# Fitting a Minibinder to a DUF4399 Protein

A surface made of a hydrophobic helix, proline-rich loops and a short exposed strand poses a mixed chemical problem. A binder must cover nonpolar groups, find partners for any backbone amides it buries, and accommodate scattered charges. Here that surface belonged to a DUF4399 domain-containing protein from Verrucomicrobiota. All structures and outcomes below were computed, and none was confirmed by experiment.

Target sequence: MKRTLLAATALLCSVALAPAQDDKPEPPDPLNTPSPKGARAYIIGLRDGRTVKSPVTIRFGLKKMGVCPAGLFLPDTGHHHLLINMDASELDPKAPIPTIENKCLHYGKGQTEVTLDLPKGTHTLQLAFANFAHMLHKPAVISKKITITVE

Starting 72-residue minibinder: QYIGLAIFFDSEEELLKFLEEVKENFEVEEVKESYDKKREVRKIRLKLPDGVDINGYIGENFFFVFIVIDLN

Backbone model:
């Protein structure tokens, strides 16, 4: 409580001196954030059908948007979630993307890659890019789903 | 230009408590409540001076405040 109010106070005090601008977009709606035309996520350097050894490094690619830590709003930014053995169609677009151990991983500090210990066998991987409130943009910014085999 | 900060809470009660503390410690020019039927989210907007809005969002399983500042 006290720290949360103090943080809000500091933010409010800092902006009290901000100048007005004539040219501005509408305020963001965390429940309905647009993505630019052609925005896409993709997995860098790991193609569908690859056989790899664990640990696996998965690098997060992004077009037409910027990576920003969760909670901070800037236009056309977000952060990555990684879906393992899960499809983006399973996500509820009306709610924040969940964090589910070993299945739906959250990279809210703006990480652009991860190295994971994956068990031997077949796994699917898919990226879902979320806004500052952990929700999908509209249209959704997601990657193609790829399948890899860990040996 | 807008900048903003989302703060997540574990419950509606904690979110509402935060909004009450804002009302107690800052001048609040307007309070608006609404319901987004499509998203099933209750919204509470506190309008403060100098282009500052504090917006509460209460969903079934998520509770957050979005503090947004108009730098213009």
């Amino acid at each position: 409580m006290k720290r949360t109010l103090l943080a809000a106070t500091a933010l409010l005090c800092s902006v009290a001196l901000a100048p007005a601008q004539d040219d501005k977009p509408e305020p963001p709606d965390p429940l309905n954030t647009p993505s630019p035309k052609g925005a896409r996520a993709y997995i860098i350097g790991l193609r569908d059908g690859r056989t790899v050894k664990s640990p696996v490094t998965i690098r997060f690619g992004l077009k037409k948007m910027g990576v920003c830590p969760a909670g901070l709003f800037l236009p056309d930014t977000g952060h990555h979630h990684l879906l393992i053995n899960m499809d983006a169609s399973e996500l509820d677009p009306k709610a924040p993307i969940p964090t589910i151990e070993n299945k739906c991983l959250h990279y809210g500090k703006g990480q652009t890659e991860v190295t994971l210990d994956l068990p031997k066998g077949t796994h699917t991987l898919q990226l879902a890019f979320a806004n500052f409130a952990h929700m999908l943009h509209k249209p959704a910014v997601i990657s193609k789903k790829i399948t890899i085999t860990v040996e | 230009q807008y900048i903003g900060l989302a703060i997540f809470f574990d419950s509606e009660e904690e979110l509402l408590k935060f909004l009450e503390e804002v009302k107690e410690n800052f001048e609040v020019e307007e309070v608006k409540e609404s319901y987004d039927k499509k998203r099933e989210v209750r919204k509470i907007r506190l309008k403060l001076p100098d282009g500052v809005d504090i917006n509460g969002y209460i969903g079934e399983n998520f509770f957050f405040v979005f503090i947004v500042i108009d730098l213009n």

Each candidate carried one or more replacements in the binder and was compared with the parent, the best design up to that point.

## 1. Y2F

With Y2F, the binder was predicted to bind about as well as the parent. On the binder's first strand, Y2 had lain along target K24 through P28. F2 covered P25 through P28 and reached F73, suggesting that the hydroxyl contributed little. The parent was retained.

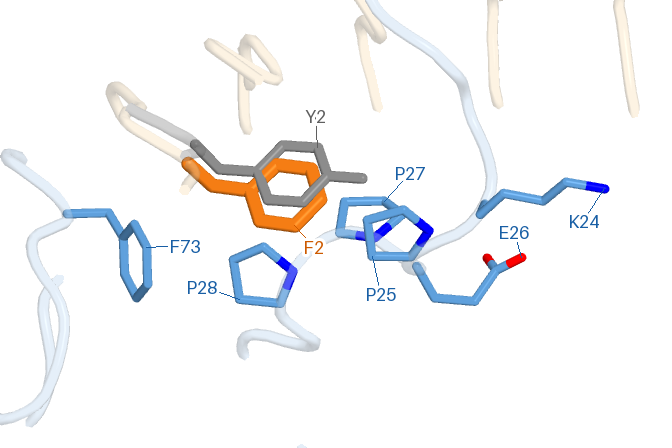
Y2F beside target K24–P28 and F73, with the old side chain gray, the new one orange and target residues blue. The close-ups each come from a single predicted structure, whose polar contacts are dashed; only those that persist from model to model count as bonds in the text.

## 2. Y2Q+V52I

Y2Q+V52I was predicted to be a roughly neutral change. Q2 exchanged ring packing for hydrogen bonds to the backbone of target P25 and E26, while I52, on the fourth strand, lost valine's contact with target L12. Binder R45 gained a salt bridge to target E26, so gains may have offset losses. The parent was unchanged.

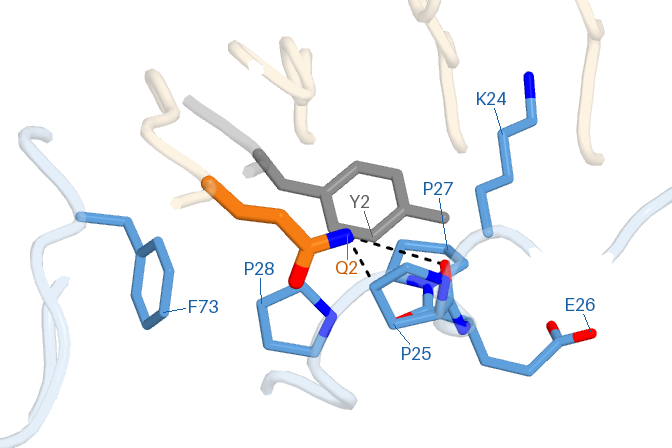
Y2Q with target K24–P28 and F73.

## 3. R39Y

Once R39Y was made, the modelled interaction strengthened. In a binder loop, R39 had touched target L31 and hydrogen-bonded to its backbone, but sat near the like charge of target K138. Y39 kept both L31 interactions and added contact with target K94 and M135, although binder F62 lost M135. Broader packing without the repulsion probably explained the gain. This candidate became the parent.

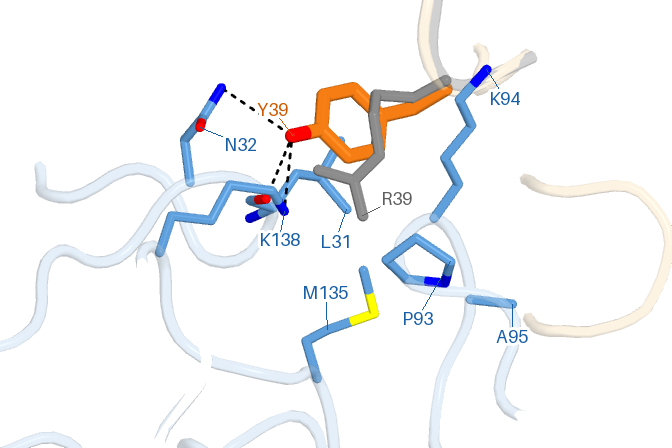
R39Y among target L31, K94, M135 and K138.

## 4. G4I+L5Y+K47W

With G4I+L5Y+K47W, predicted binding was far worse, and no reliable complex emerged. On the first strand, binder G4 had made a backbone hydrogen bond with target F73, and binder L5 had grazed target G71. K47 had no stable target contact. Added bulk may have obstructed strand pairing, but no single replacement could be blamed. The candidate was discarded.

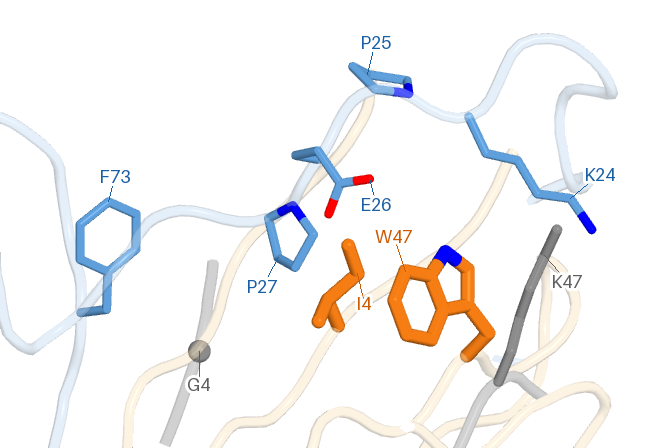
G4I and K47W laid onto the earlier design's pose, with target K24–P27 and F73.

## 5. G4F+D36I

G4F+D36I was predicted to give a much poorer binder, whose position on the target was uncertain. D36, on the second strand, had only brushed target L31. A phenyl ring at position 4 could have crowded the backbone pairing with target F73, although D36I might also have contributed. Neither was kept.

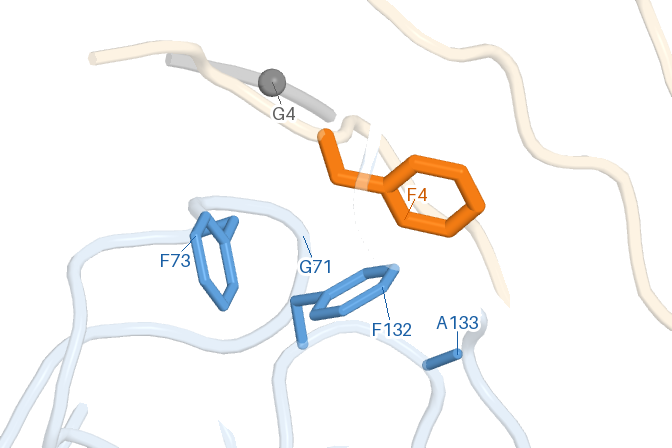
G4F near target G71, F73, F132 and A133.

## 6. K47N+F64N

Once K47N+F64N was introduced, the computed interaction was severely undermined, leaving no dependable binding mode. K47 had lacked a lasting target partner, whereas F64, on the fifth strand, had rested against target P30 and A133. A small polar amide plausibly suited this nonpolar patch poorly, though its effect was not isolated. The parent stood.

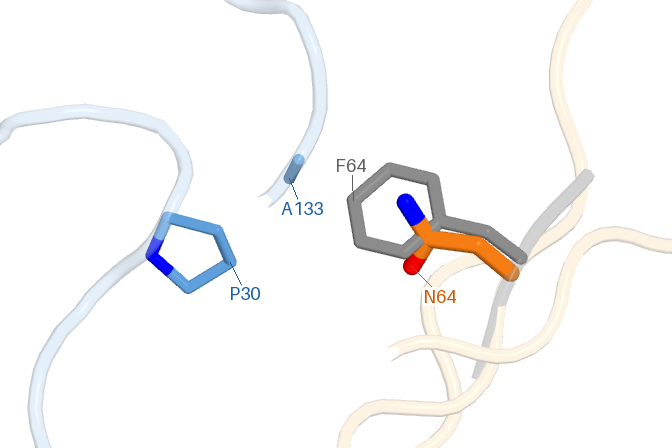
F64N beside target P30 and A133.

## 7. L48F+Y57L

With L48F+Y57L, the binder was expected to bind far worse and could not be placed with confidence. L48, on the third strand, had touched target L12, while Y57, on the fourth, had covered target P30 and L31. Crowding at the first site or lost coverage at the second could have been responsible. Both replacements were dropped.

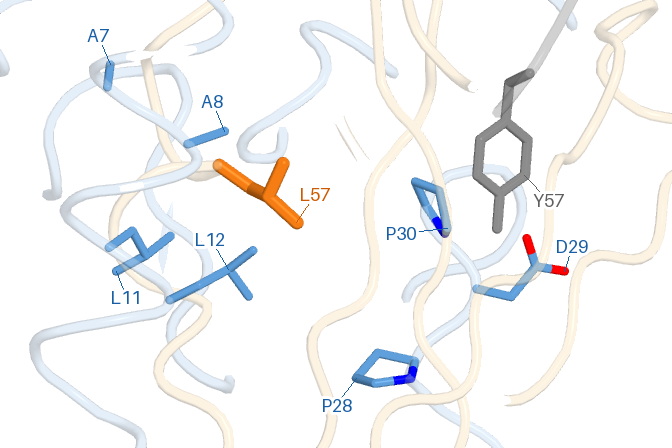
Y57L laid onto the earlier design's pose, with target A7, A8, L11, L12 and P28–P30.

## 8. F64Y

F64Y was predicted to be strongly detrimental, and yielded no trustworthy complex. Its only addition was a hydroxyl on the ring that had met target P30 and A133. That group may have lacked room or a hydrogen-bonding partner, consistent with a need for a nonpolar side chain. F64 stayed.

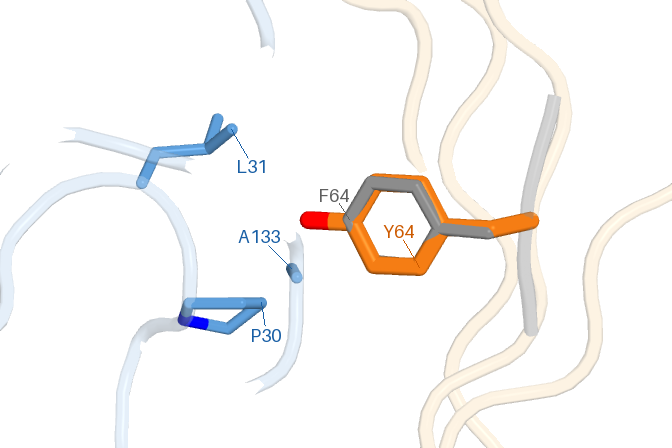
F64Y laid onto the earlier design's pose, near target P30, L31 and A133.

## 9. F64L

Once F64L was made, the predicted interaction was essentially preserved. L64 retained target P30 but lost A133. Elsewhere, binder K43 gained a salt bridge to target D29, and binder F62 exchanged target A95 for L31. Set beside asparagine and tyrosine, leucine suggested that nonpolar character mattered more than aromaticity. The parent was retained.

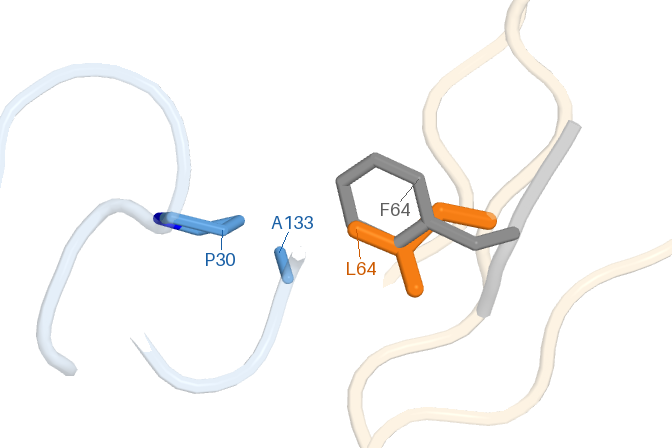
F64L with target P30 and A133.

## 10. D50G+N72H

With D50G+N72H, the binder was predicted to bind better. Loop residue D50 had skirted target A16, A18 and A20, and G50 remained marginally in touch with A16. At the binder's C-terminus, H72 kept asparagine's contact with target Q21 and added a hydrogen bond to it. That bond or the removal of a carboxylate near alanines could have helped. Both replacements entered the new parent.

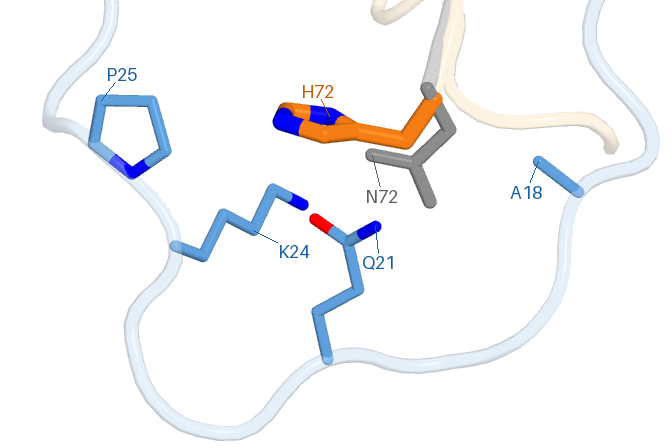
N72H near target A18, Q21, K24 and P25, with the old binder laid onto the new pose.

## 11. Y39N

Y39N was predicted to give a weaker binder. In this parent, Y39 had hydrogen-bonded to target K138 and the L31 backbone while contacting L31 and K94. N39 kept only the L31 packing, and binder D70 lost its salt bridge to target K24. Since asparagine is also uncharged, tyrosine's advantage apparently included its size and reach. Y39 was kept.

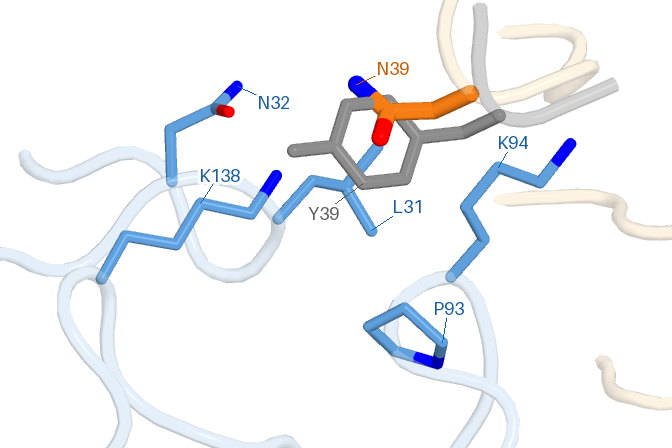
Y39N among target L31, K94 and K138.

## 12. E20K+Y39R+H72Q

Once E20K+Y39R+H72Q was introduced, the modelled interaction weakened. Binder helix position 20 had no persistent target contact in either form. R39 gained a salt bridge to target D29, but lost tyrosine's hydrogen bonds and again approached the positive K138. Q72 gave up the hydrogen bond to target Q21. The result agreed with the earlier preference for Y39, without isolating it. The parent remained.

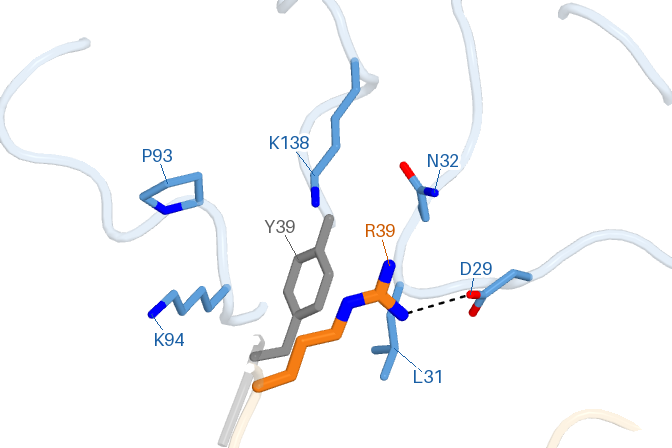
Y39R with target D29, L31, K94 and K138.

## 13. D36F+L71Y

With D36F+L71Y, predicted binding fell sharply, and the model could not settle on a placement. D36 had been at the fringe of target L31, and L71, near the binder's C-terminus, had made no consistent target contact. These sparse contacts did not explain the loss. The pair was set aside.

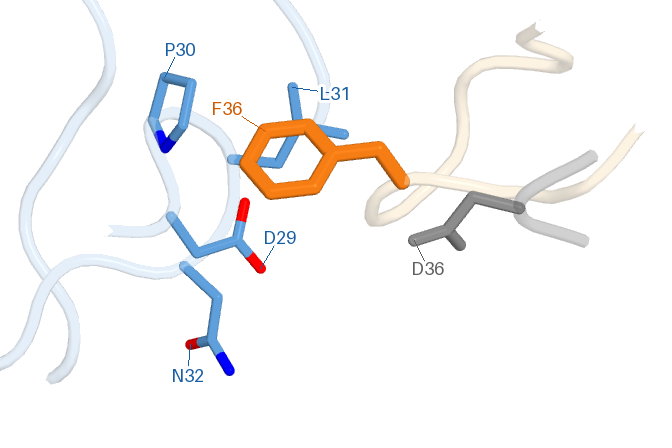
D36F laid onto the earlier design's pose, beside target D29–N32.

## 14. G4V+D70Y

G4V+D70Y was predicted to produce a far poorer binder. V4 touched target P28, F73 and F132, but the backbone hydrogen bond to F73 disappeared. On the fifth strand, Y70 traded the salt bridge with target K24 for packing there and a hydrogen bond to the P25 backbone. Binder Y2 and F8 also lost contacts. New packing seemingly could not compensate for disturbed strand pairing, although D70Y may have shared responsibility. Neither was carried forward.

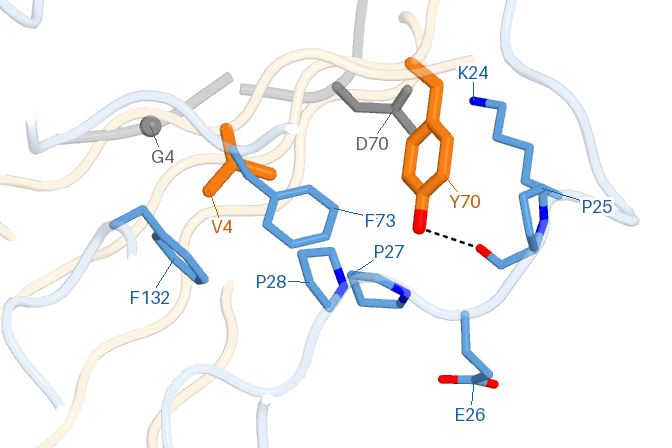
G4V and D70Y with target K24–P28, F73 and F132.

## 15. Y2F+F18Y+N55I

Once Y2F+F18Y+N55I was made, the predicted interaction strengthened. F2 lost tyrosine's hydrogen bond to the target P25 backbone but gained F73. On the binder's helix, Y18 kept contact with target L5, added M1 and hydrogen-bonded to T9. I55, on the fourth strand, only grazed target P27. Binder I7, F9 and F26 gained contacts with the target's helix, while D70 lost its salt bridge.

Because Y2F alone had been neutral in an earlier parent, better anchoring of the target's helix was a plausible but unproven explanation. This candidate became the parent.

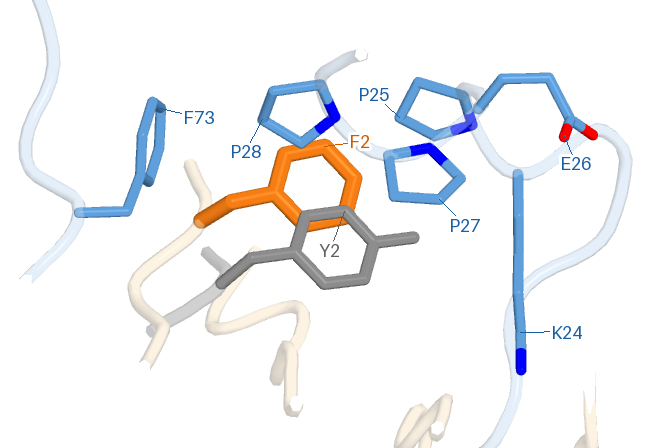
Y2F along target K24–P28 and F73.

## 16. F66Y

With F66Y, the binder was expected to bind far worse. F66, on the fifth strand, had nestled among target P28, P30, F73 and F132. Y66 hydrogen-bonded to the P28 backbone but lost packing against P28 and F73, and binder H72 lost touch with target A18. The new bond probably did not repay the disruption of a nonpolar pocket. F66 was retained.

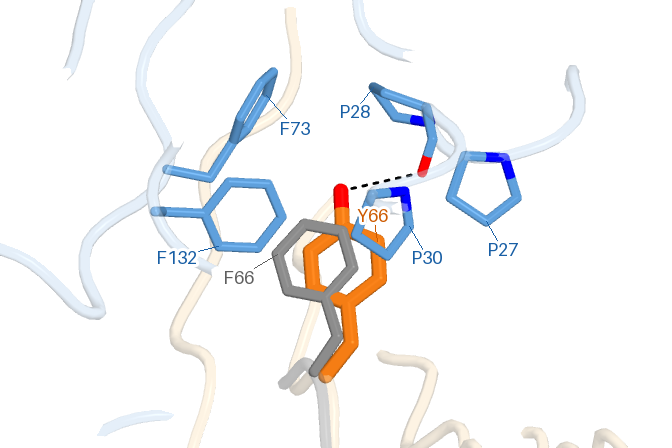
F66Y among target P28, P30, F73 and F132.

## What the predictions favored

The best design was candidate 15, which carried Y2F+F18Y+R39Y+D50G+N55I+N72H and was predicted to bind far better than the starting design.

Final sequence: QFIGLAIFFDSEEELLKYLEEVKENFEVEEVKESYDKKYEVRKIRLKLPGGVDIIGYIGENFFFVFIVIDLH

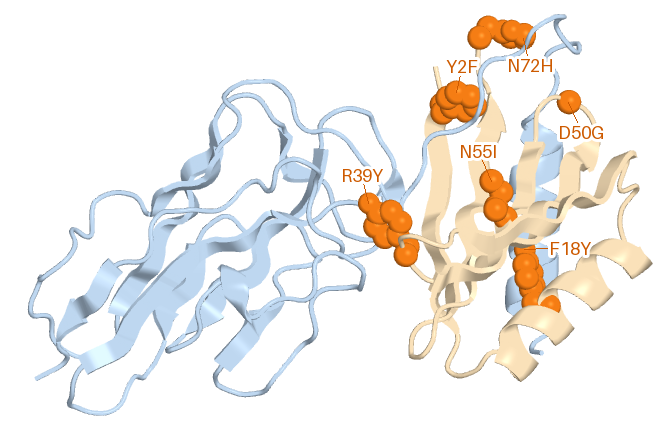
The final complex, with the target pale blue, the binder pale orange and side chains that differ from the start as orange spheres.

The modelled interface rested on backbone pairing of binder G4 and A6 with target F73 and G71. Every candidate that enlarged G4 fared far worse, though each carried other replacements. Around this pairing, the predictions favored nonpolar side chains: phenylalanine at binder position 66, and phenylalanine or leucine at 64. Binder F2 and Y57 covered the proline-rich loop, while Y18, F26, I67 and I69 met the target's helix.

Tyrosine was favored over arginine or asparagine at binder position 39, where it could both pack and hydrogen-bond. G50 and H72 were favored as a pair, although H72 lay against target A18 in the final model, without its earlier bond to Q21. The features to avoid were bulk at binder position 4, positive charge at 39, and polar groups at 64 or 66, even a single hydroxyl.